# Reading a Sticky, Charged Surface: A Nanobody Against a DUF922 Protein

How can one small binder satisfy a surface that is greasy, acidic and polar all at once? On this target, L191, F192 and L198 offer hydrophobic contact, yet the acids D195, E199 and E203 sit among them. Nearby, the strand residues H83, S84 and S85 lead into a loop at T86, G87 and P88, with the basic residues K66, R118 and K119 also in the neighborhood. A binder must cover the greasy parts without leaving the charges unanswered.

The target is the DUF922 domain-containing protein from Sneathiella. All structures and outcomes here are computed predictions; none was measured in an assay.

Target sequence: MLHALFEVFFLGLLGSIAYLPSAQAATDAACRAIWKEPEVDIKVVSAAPSLDHGKSSDQIERIAKKSGFAKSSSHANLLGLTHSSTGPTLSAATNSQEVAPGKYCVRLDRVRLTIGSRKTNVYIDRKYRKSSCAYKTILAHEMEHVRINEQIVQDYMPKIRRELKERAAGIEPFYTKNPKKARRSIANRLLFELDPLLEEFNEARLRANDVIDTPEAYAATQAKCRDW

The binder is a nanobody, numbered sequentially along its chain. Each round tests its edits on the baseline, the best design so far.

Starting binder sequence: QVQLQESGGGLVQAGGSLRLSCAASGTINYSDVLGWYRQAPGKERELVASIRGFRRTNYADSVKGRFTISRDNAKNTVYLQMNSLKPEDTAVYYCAVEAYPWFGSVPEETYWGQGTQVTVSS

The predicted pose of the binder on its target:
Amino acid sequence: MLHALFEVFFLGLLGSIAYLPSAQAATDAACRAIWKEPEVDIKVVSAAPSLDHGKSSDQIERIAKKSGFAKSSSHANLLGLTHSSTGPTLSAATNSQEVAPGKYCVRLDRVRLTIGSRKTNVYIDRKYRKSSCAYKTILAHEMEHVRINEQIVQDYMPKIRRELKERAAGIEPFYTKNPKKARRSIANRLLFELDPLLEEFNEARLRANDVIDTPEAYAATQAKCRDW
Amino acid sequence: QVQLQESGGGLVQAGGSLRLSCAASGTINYSDVLGWYRQAPGKERELVASIRGFRRTNYADSVKGRFTISRDNAKNTVYLQMNSLKPEDTAVYYCAVEAYPWFGSVPEETYWGQGTQVTVSS
């Protein structure tokens, strides 16, 4: 289409003409002219942890074993478990103007990225009484996972905000026959462009949590109490 | 809740190609791990391919270089492009979605499709 847009409307000049913009190219410039810098909002969700003290070690281990690719459960002596439900989601809001029957000029108005923990469950084996040293020590360890996750979100926030602002601003207004499909395509494109940074963020989160889950770290945790 | 519907299976000659699709009801999140598994008669179900994010792919050795997994979150769909098909690829192919809250955490659920038959004739 763009190659066809460099074709000349001057039928009498086909043999010697300089290329002029087609009517389609001029129309595309008119749509791009409605550009406004989109608003970018990042919503950090940090739901308060829900404590579940009613499960056995076997039940907690089964929950942990459902873990896909993260960590071998054979590595850990599970004293407790932190299970977070977090996913980045991105929504786009657009402005569309019908410029001809069934033809719209679409501009990106707003982007919201939601990151963080929508639900966090902390599991502690029911055999540990709430007043015991073991219970308090396990709880403190699992709450450290919650703290680490929150810190990594904060550490990455400036990079994520900068990248999203830059990518969102680079989406020029364009023509479409289907504004709803265009909105979804913009959201998908923005997630695709963020993908390398979101992977870096997740790897940093995993590394930071692994530091407190080494055999040495577990041994130090168990040494805090005489009775387990 | 995610319901999964596979399509694109069928009968194909050796050396041919097929493209499997898996449409999800509900939203496939960025952090979900999407996969294709297969089970031949008398065999255990095996992982064929998986994808995390848009670029983190994993393939069984037997299909590397011939099969490509991809995802389209706008359509809630995952694909398996199967090229250079062999009789050994004959199996029921299953789509799976592992609902992860984030990469490397404990998955909340795994959802399975009903399966689609792929038959590769000599």

## 1. Y30F/S105G

What happens when Y30 in CDR1 becomes phenylalanine and S105 in CDR3 becomes glycine? The pair is predicted to diminish binding, so the baseline stays as it is. Y30 lies against the target's P88, L191, D195 and L198 and hydrogen-bonds to D195, while S105 only grazes S67 and S84. The model gives no dependable placement for either replacement. Phenylalanine keeps the ring but lacks the hydroxyl, so losing a polar partner for D195 may contribute. The share due to S105G is unknown.

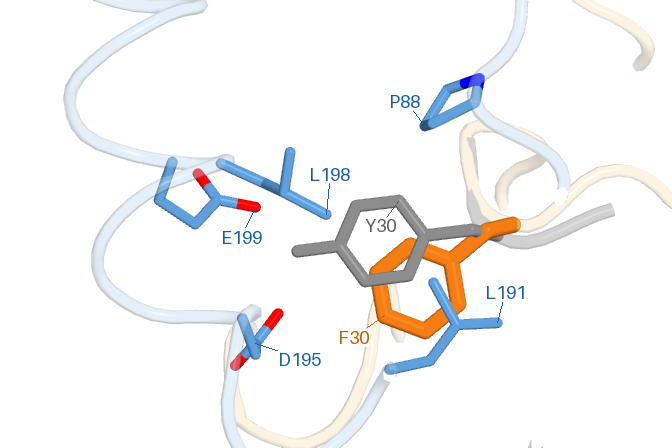
Close-up of Y30F, laid onto the earlier design's pose, with the old side chain in gray, the new one in orange and target residues P88, L191, D195, L198 and E199 in blue. The close-ups each come from a single predicted structure, whose polar contacts are dashed; the text counts only contacts that most of the models share.

## 2. P101I/V106A

Can two CDR3 positions trade side chains, P101 to isoleucine and V106 to alanine? Predicted binding is stronger, and both edits join the baseline. This is surprising from the contacts alone. P101 rests on the target's S85 and T86, but I101 only brushes T86. V106 packs against I63, K66, S67 and H83, with a backbone hydrogen bond to H83; A106 merely skims H83 and S85. The binder also shifts, and W102 loses its packing on T86. These contacts do not explain the gain, nor does the round separate the two edits.

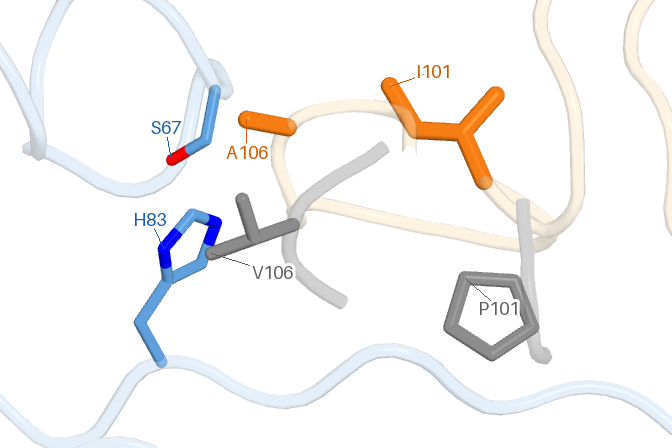
Close-up of P101I/V106A, with the old binder laid onto the new pose and target residues S67 and H83 drawn.

## 3. N29E

What does a negative charge do at N29 in CDR1, when the edit is glutamate? It is predicted to boost binding, and N29E is carried forward. Neither N29 nor E29 holds a steady contact with the target. The one recorded gain is elsewhere: the binder's F103 now packs against the target's L206. Since E29 has no clear partner here, the contacts leave its benefit unexplained.

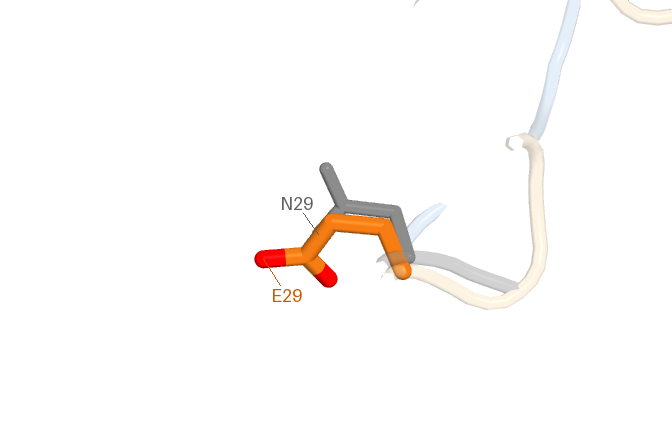
Close-up of N29E, where no target residue is close enough to be drawn.

## 4. I101E/A106V

If I101 becomes glutamate and A106 becomes valine, how does CDR3 respond? Predicted binding is far weaker, and the baseline keeps I101 and A106. I101 had only a light contact with the target's A70, and E101 finds no steady one. V106 does gain packing and backbone-to-backbone hydrogen bonding with K66, where A106 had lightly touched K66, S67 and H83. But the binder shifts: S31 loses its packing on G87 and its hydrogen bond to the backbone of P88, and R52 loses its salt bridge with E199. That lost charge pairing is a likely contributor, though the two edits cannot be judged apart.

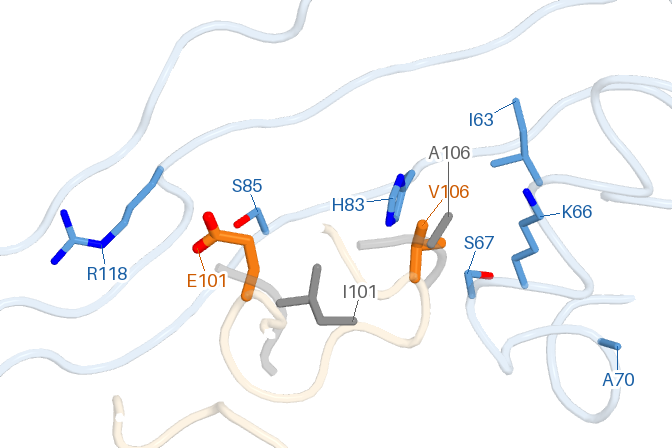
Close-up of I101E/A106V, with target residues I63, K66, S67, A70, H83, S85 and R118 drawn.

## 5. G35W/F54V

Could CDR1 take a tryptophan at G35 while F54 in CDR2 shrinks to valine? The combination is predicted to diminish binding severely, and neither edit is kept. G35 sits lightly by the target's F69. F54 packs against L191, F192 and D195, and its backbone hydrogen-bonds to D195. Neither new side chain has a reliable modelled position. Valine is smaller than phenylalanine and probably covers less of the greasy surface, but G35W may share the blame.

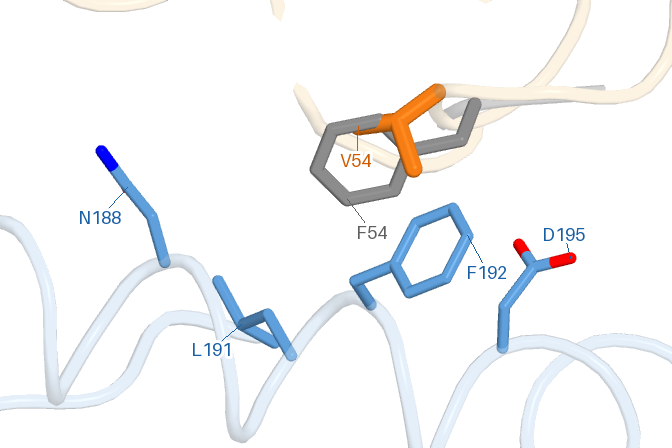
Close-up of F54V, with target residues N188, L191, F192 and D195 drawn.

## 6. A99P/I101G

What if CDR3 gains a proline at A99 and gives up its side chain at I101 for glycine? Predicted binding improves, and both edits enter the baseline. Position 99 has no steady target contact before or after; at 101, a light touch on A70 becomes one on T86. The larger changes are nearby. Y100 now packs on S85 and forms backbone-to-backbone hydrogen bonding with T86, while F103 packs on T86. In exchange, S31 loses its hydrogen bond to the backbone of P88, and R56 its salt bridge with E199. The new contacts around T86 may outweigh those losses, whichever edit brings them.

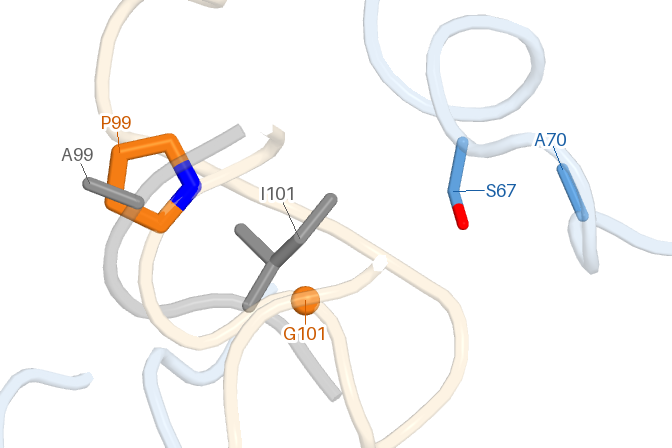
Close-up of A99P/I101G, with target residues S67 and A70 drawn.

## 7. Y100S/E108D

How much does the ring at Y100 matter if serine replaces it, alongside E108D, both in CDR3? Binding is predicted to be weaker, so Y100 and E108 remain. Y100 packs on the target's S85, T86, T89 and R118 and pairs with T86 through its backbone. S100 only grazes R118. At 108, glutamate has no steady contact and aspartate lightly meets K66. Serine's small side chain likely gives up much of the surface the tyrosine covered, though E108D's effect is not isolated.

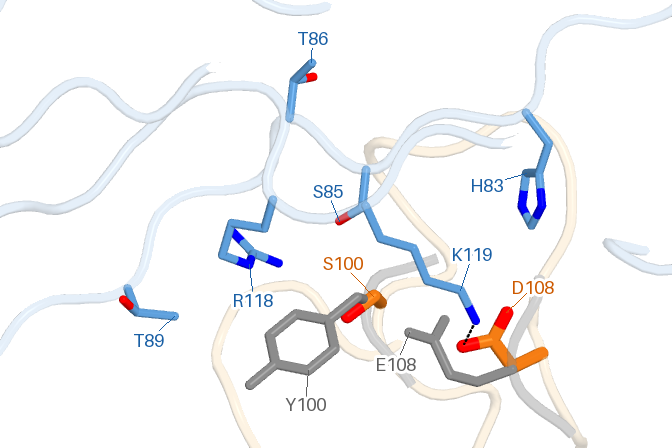
Close-up of Y100S/E108D, with target residues H83, S85, T86, T89, R118 and K119 drawn.

## 8. Y30F/V33T

Does Y30F fare differently when its CDR1 companion is V33T? Predicted binding falls far below the baseline, which is unchanged. Y30 still packs on P88, L191, D195 and L198 and hydrogen-bonds to D195; V33 packs on the target's F69. No trustworthy placement emerges for F30 or T33. As before, the missing hydroxyl at 30 may matter beside acidic D195. Both tests of Y30F include a second edit, so neither isolates it.

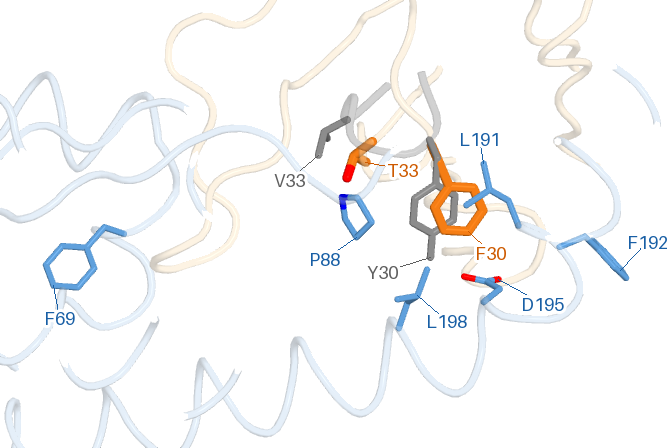
Close-up of Y30F/V33T, with target residues F69, P88, L191, F192, D195 and L198 drawn.

## 9. F54T/G104R

Would threonine serve at F54 in CDR2, with arginine replacing G104 in CDR3? The answer is a much weaker predicted interaction, and the baseline holds. F54 lies on L191, F192 and D195 and uses its backbone to hydrogen-bond to D195; G104 only lightly meets S67 and A70. The replacements' contacts cannot be read with confidence. Threonine is smaller and more polar than phenylalanine, a probable mismatch for L191 and F192. How much G104R adds is unclear.

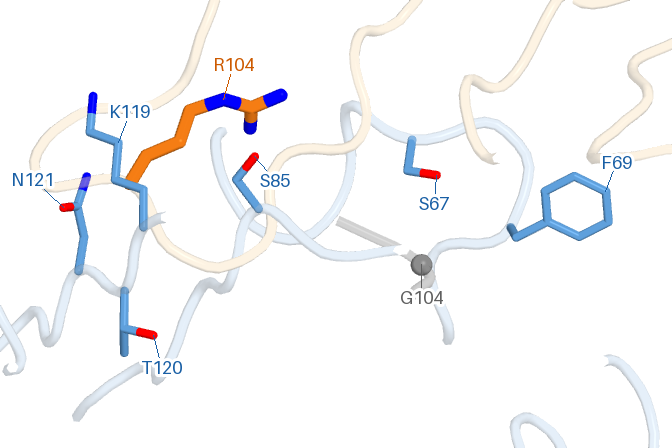
Close-up of G104R, laid onto the earlier design's pose, with target residues S67, F69, S85, K119, T120 and N121 drawn.

## 10. E98M/F103G

Can CDR3 swap the charge of E98 for methionine and the ring of F103 for glycine? The pair is predicted to boost binding and becomes part of the baseline. E98 hydrogen-bonds to the backbone of the target's G68, whereas M98 has no steady contact. F103 packs on T86, R205 and L206; G103 leaves only light touches on F69, H83, S84, T86 and R205. V33 also loses its packing on F69, and A106 its backbone hydrogen bond to H83. W102 gains a backbone hydrogen bond to R205, which may help, but the contacts do not fully explain the improvement.

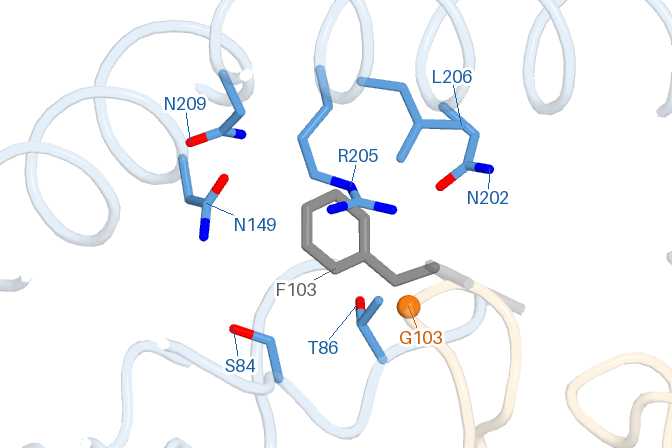
Close-up of F103G, with target residues S84, T86, N149, N202, R205, L206 and N209 drawn.

## 11. S31Y

Is a larger side chain useful at S31 in CDR1, when tyrosine is the only edit? Predicted binding is far weaker, and S31 stays. Locally, Y31 looks richer: S31 packs only on G87, while Y31 packs on G87, P88, L198 and N202 and hydrogen-bonds to the backbone of L198. E29 also gains a salt bridge with R118, and D72 and N73 gain hydrogen bonds to N188. Yet the pose moves. Y30 loses its packing on D195, R52 its salt bridge with E203, and R55 its salt bridge with D195. Losing those two charge pairs probably costs more than the new contacts return.

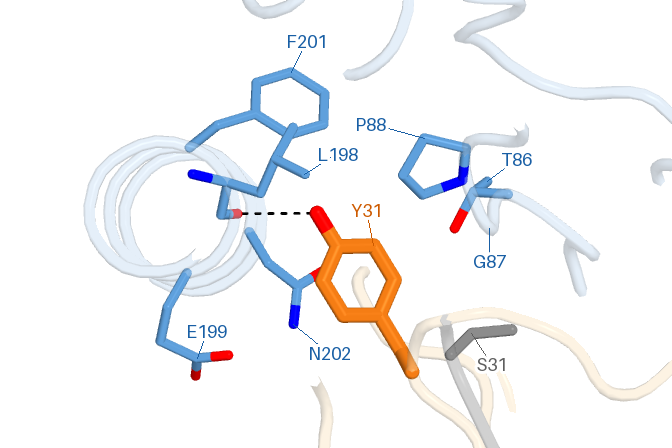
Close-up of S31Y, with the old binder laid onto the new pose and target residues T86, G87, P88, L198, E199, F201 and N202 drawn.

## 12. G53W

What if G53 in CDR2, which has no side chain to speak of, becomes tryptophan? This single edit is predicted to diminish binding greatly, and it is not adopted. G53 makes only slight contact with the target's D195, and the model offers no dependable position for W53. The likeliest reason is size: tryptophan puts considerable bulk where glycine had almost none.

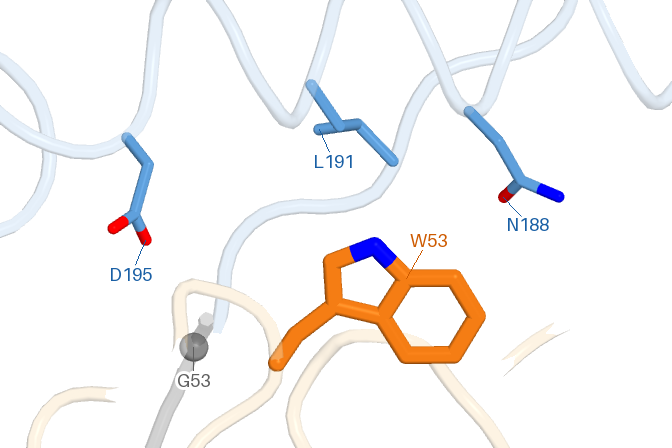
Close-up of G53W, laid onto the earlier design's pose, with target residues N188, L191 and D195 drawn.

## 13. A106P

Can proline replace A106 in CDR3? Predicted binding is essentially unchanged, and the baseline keeps alanine. A106 barely reaches H83, while P106 packs on K66, S67 and H83 and makes a backbone hydrogen bond to H83. As the pose shifts, S31 hydrogen-bonds to the backbone of P88, and W102 gains a hydrogen bond to E199 and packing on F201. But R56 loses its packing on E199, and Y100 loses both its packing on S85 and its backbone pairing with T86. These gains and losses may roughly cancel.

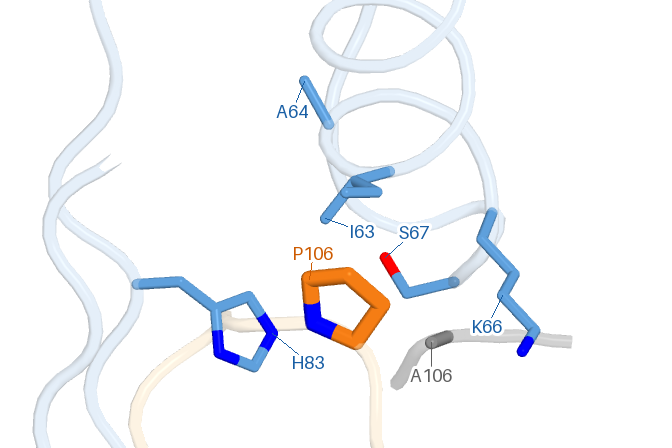
Close-up of A106P, with the old binder laid onto the new pose and target residues I63, A64, K66, S67 and H83 drawn.

## 14. Y100V/A106Y

Could the bulk move within CDR3, with Y100 becoming valine and A106 tyrosine? The exchange leaves predicted binding far weaker, so neither edit is carried forward. Y100 packs on S85, T86, T89 and R118 and pairs with T86 by backbone; A106 scarcely meets H83. Contacts for V100 and Y106 are too uncertain to interpret. Valine is smaller and not aromatic, so it probably replaces the tyrosine poorly, but A106Y may also do harm.

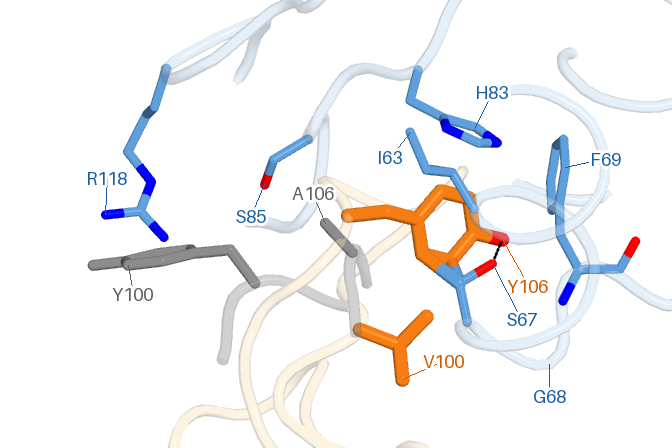
Close-up of Y100V/A106Y, with target residues I63, S67, G68, F69, H83, S85 and R118 drawn.

## 15. Y100F/W102Y

Do the CDR3 aromatics tolerate close relatives, Y100 as phenylalanine and W102 as tyrosine? Together they are predicted to diminish binding by a large margin, and the baseline retains both originals. Y100 has the contacts described in the previous round. W102 packs on T86, G87, P88 and N202, shares backbone-to-backbone hydrogen bonding with T86, and makes backbone hydrogen bonds to N202 and R205. Neither replacement has a reliable modelled placement. Tyrosine's smaller ring system may cover less than tryptophan's, but the cost of each edit remains unresolved.

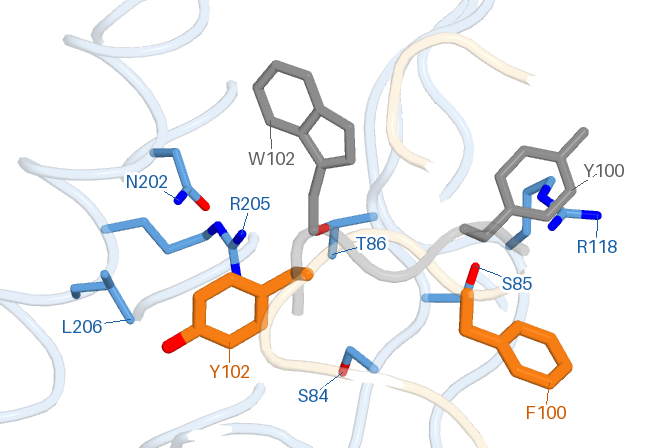
Close-up of Y100F/W102Y, with target residues S84, S85, T86, R118, N202, R205 and L206 drawn.

## The design that emerges

The overall best is the baseline set by E98M/F103G. Relative to the start, it carries N29E, E98M, A99P, P101G, F103G and V106A, and its predicted binding is far stronger.

Final binder sequence: QVQLQESGGGLVQAGGSLRLSCAASGTIEYSDVLGWYRQAPGKERELVASIRGFRRTNYADSVKGRFTISRDNAKNTVYLQMNSLKPEDTAVYYCAVMPYGWGGSAPEETYWGQGTQVTVSS

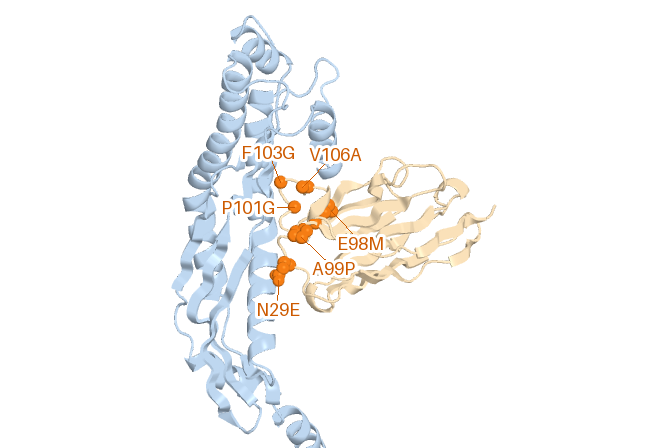
The whole final complex, with the target in pale blue, the binder in pale orange and the side chains that differ from the start as orange spheres.

## What this target wants from a binder

The predictions favor aromatic side chains at three places: Y30 and F54 over the L191 region, and W102 over T86, G87 and P88. At Y30, the hydroxyl also seems worth keeping near D195. Y100 belongs with them, since serine, valine and phenylalanine all accompany weaker predictions there. Every test at these four positions includes a second edit, so the preference is consistent rather than proven.

The acidic patch calls for positive charge. R52, R55 and R56 form salt bridges with D195, E199 and E203 in the final model. None is edited directly, but rounds that disturb some of these pairs often fare badly.

Elsewhere, restraint is favored. S31 and G53 are best left small, as single edits to tyrosine and tryptophan show. Glycine at 101 and 103 and alanine at 106 appear in improved designs, though always with partner edits; proline at 106 is about as good as alanine. N29E helps on its own, for reasons the contacts do not reveal.

The broader lesson is to avoid counting contacts in isolation. A new side chain can touch more of the target and still weaken predicted binding if the pose shifts and the arginines lose their acidic partners.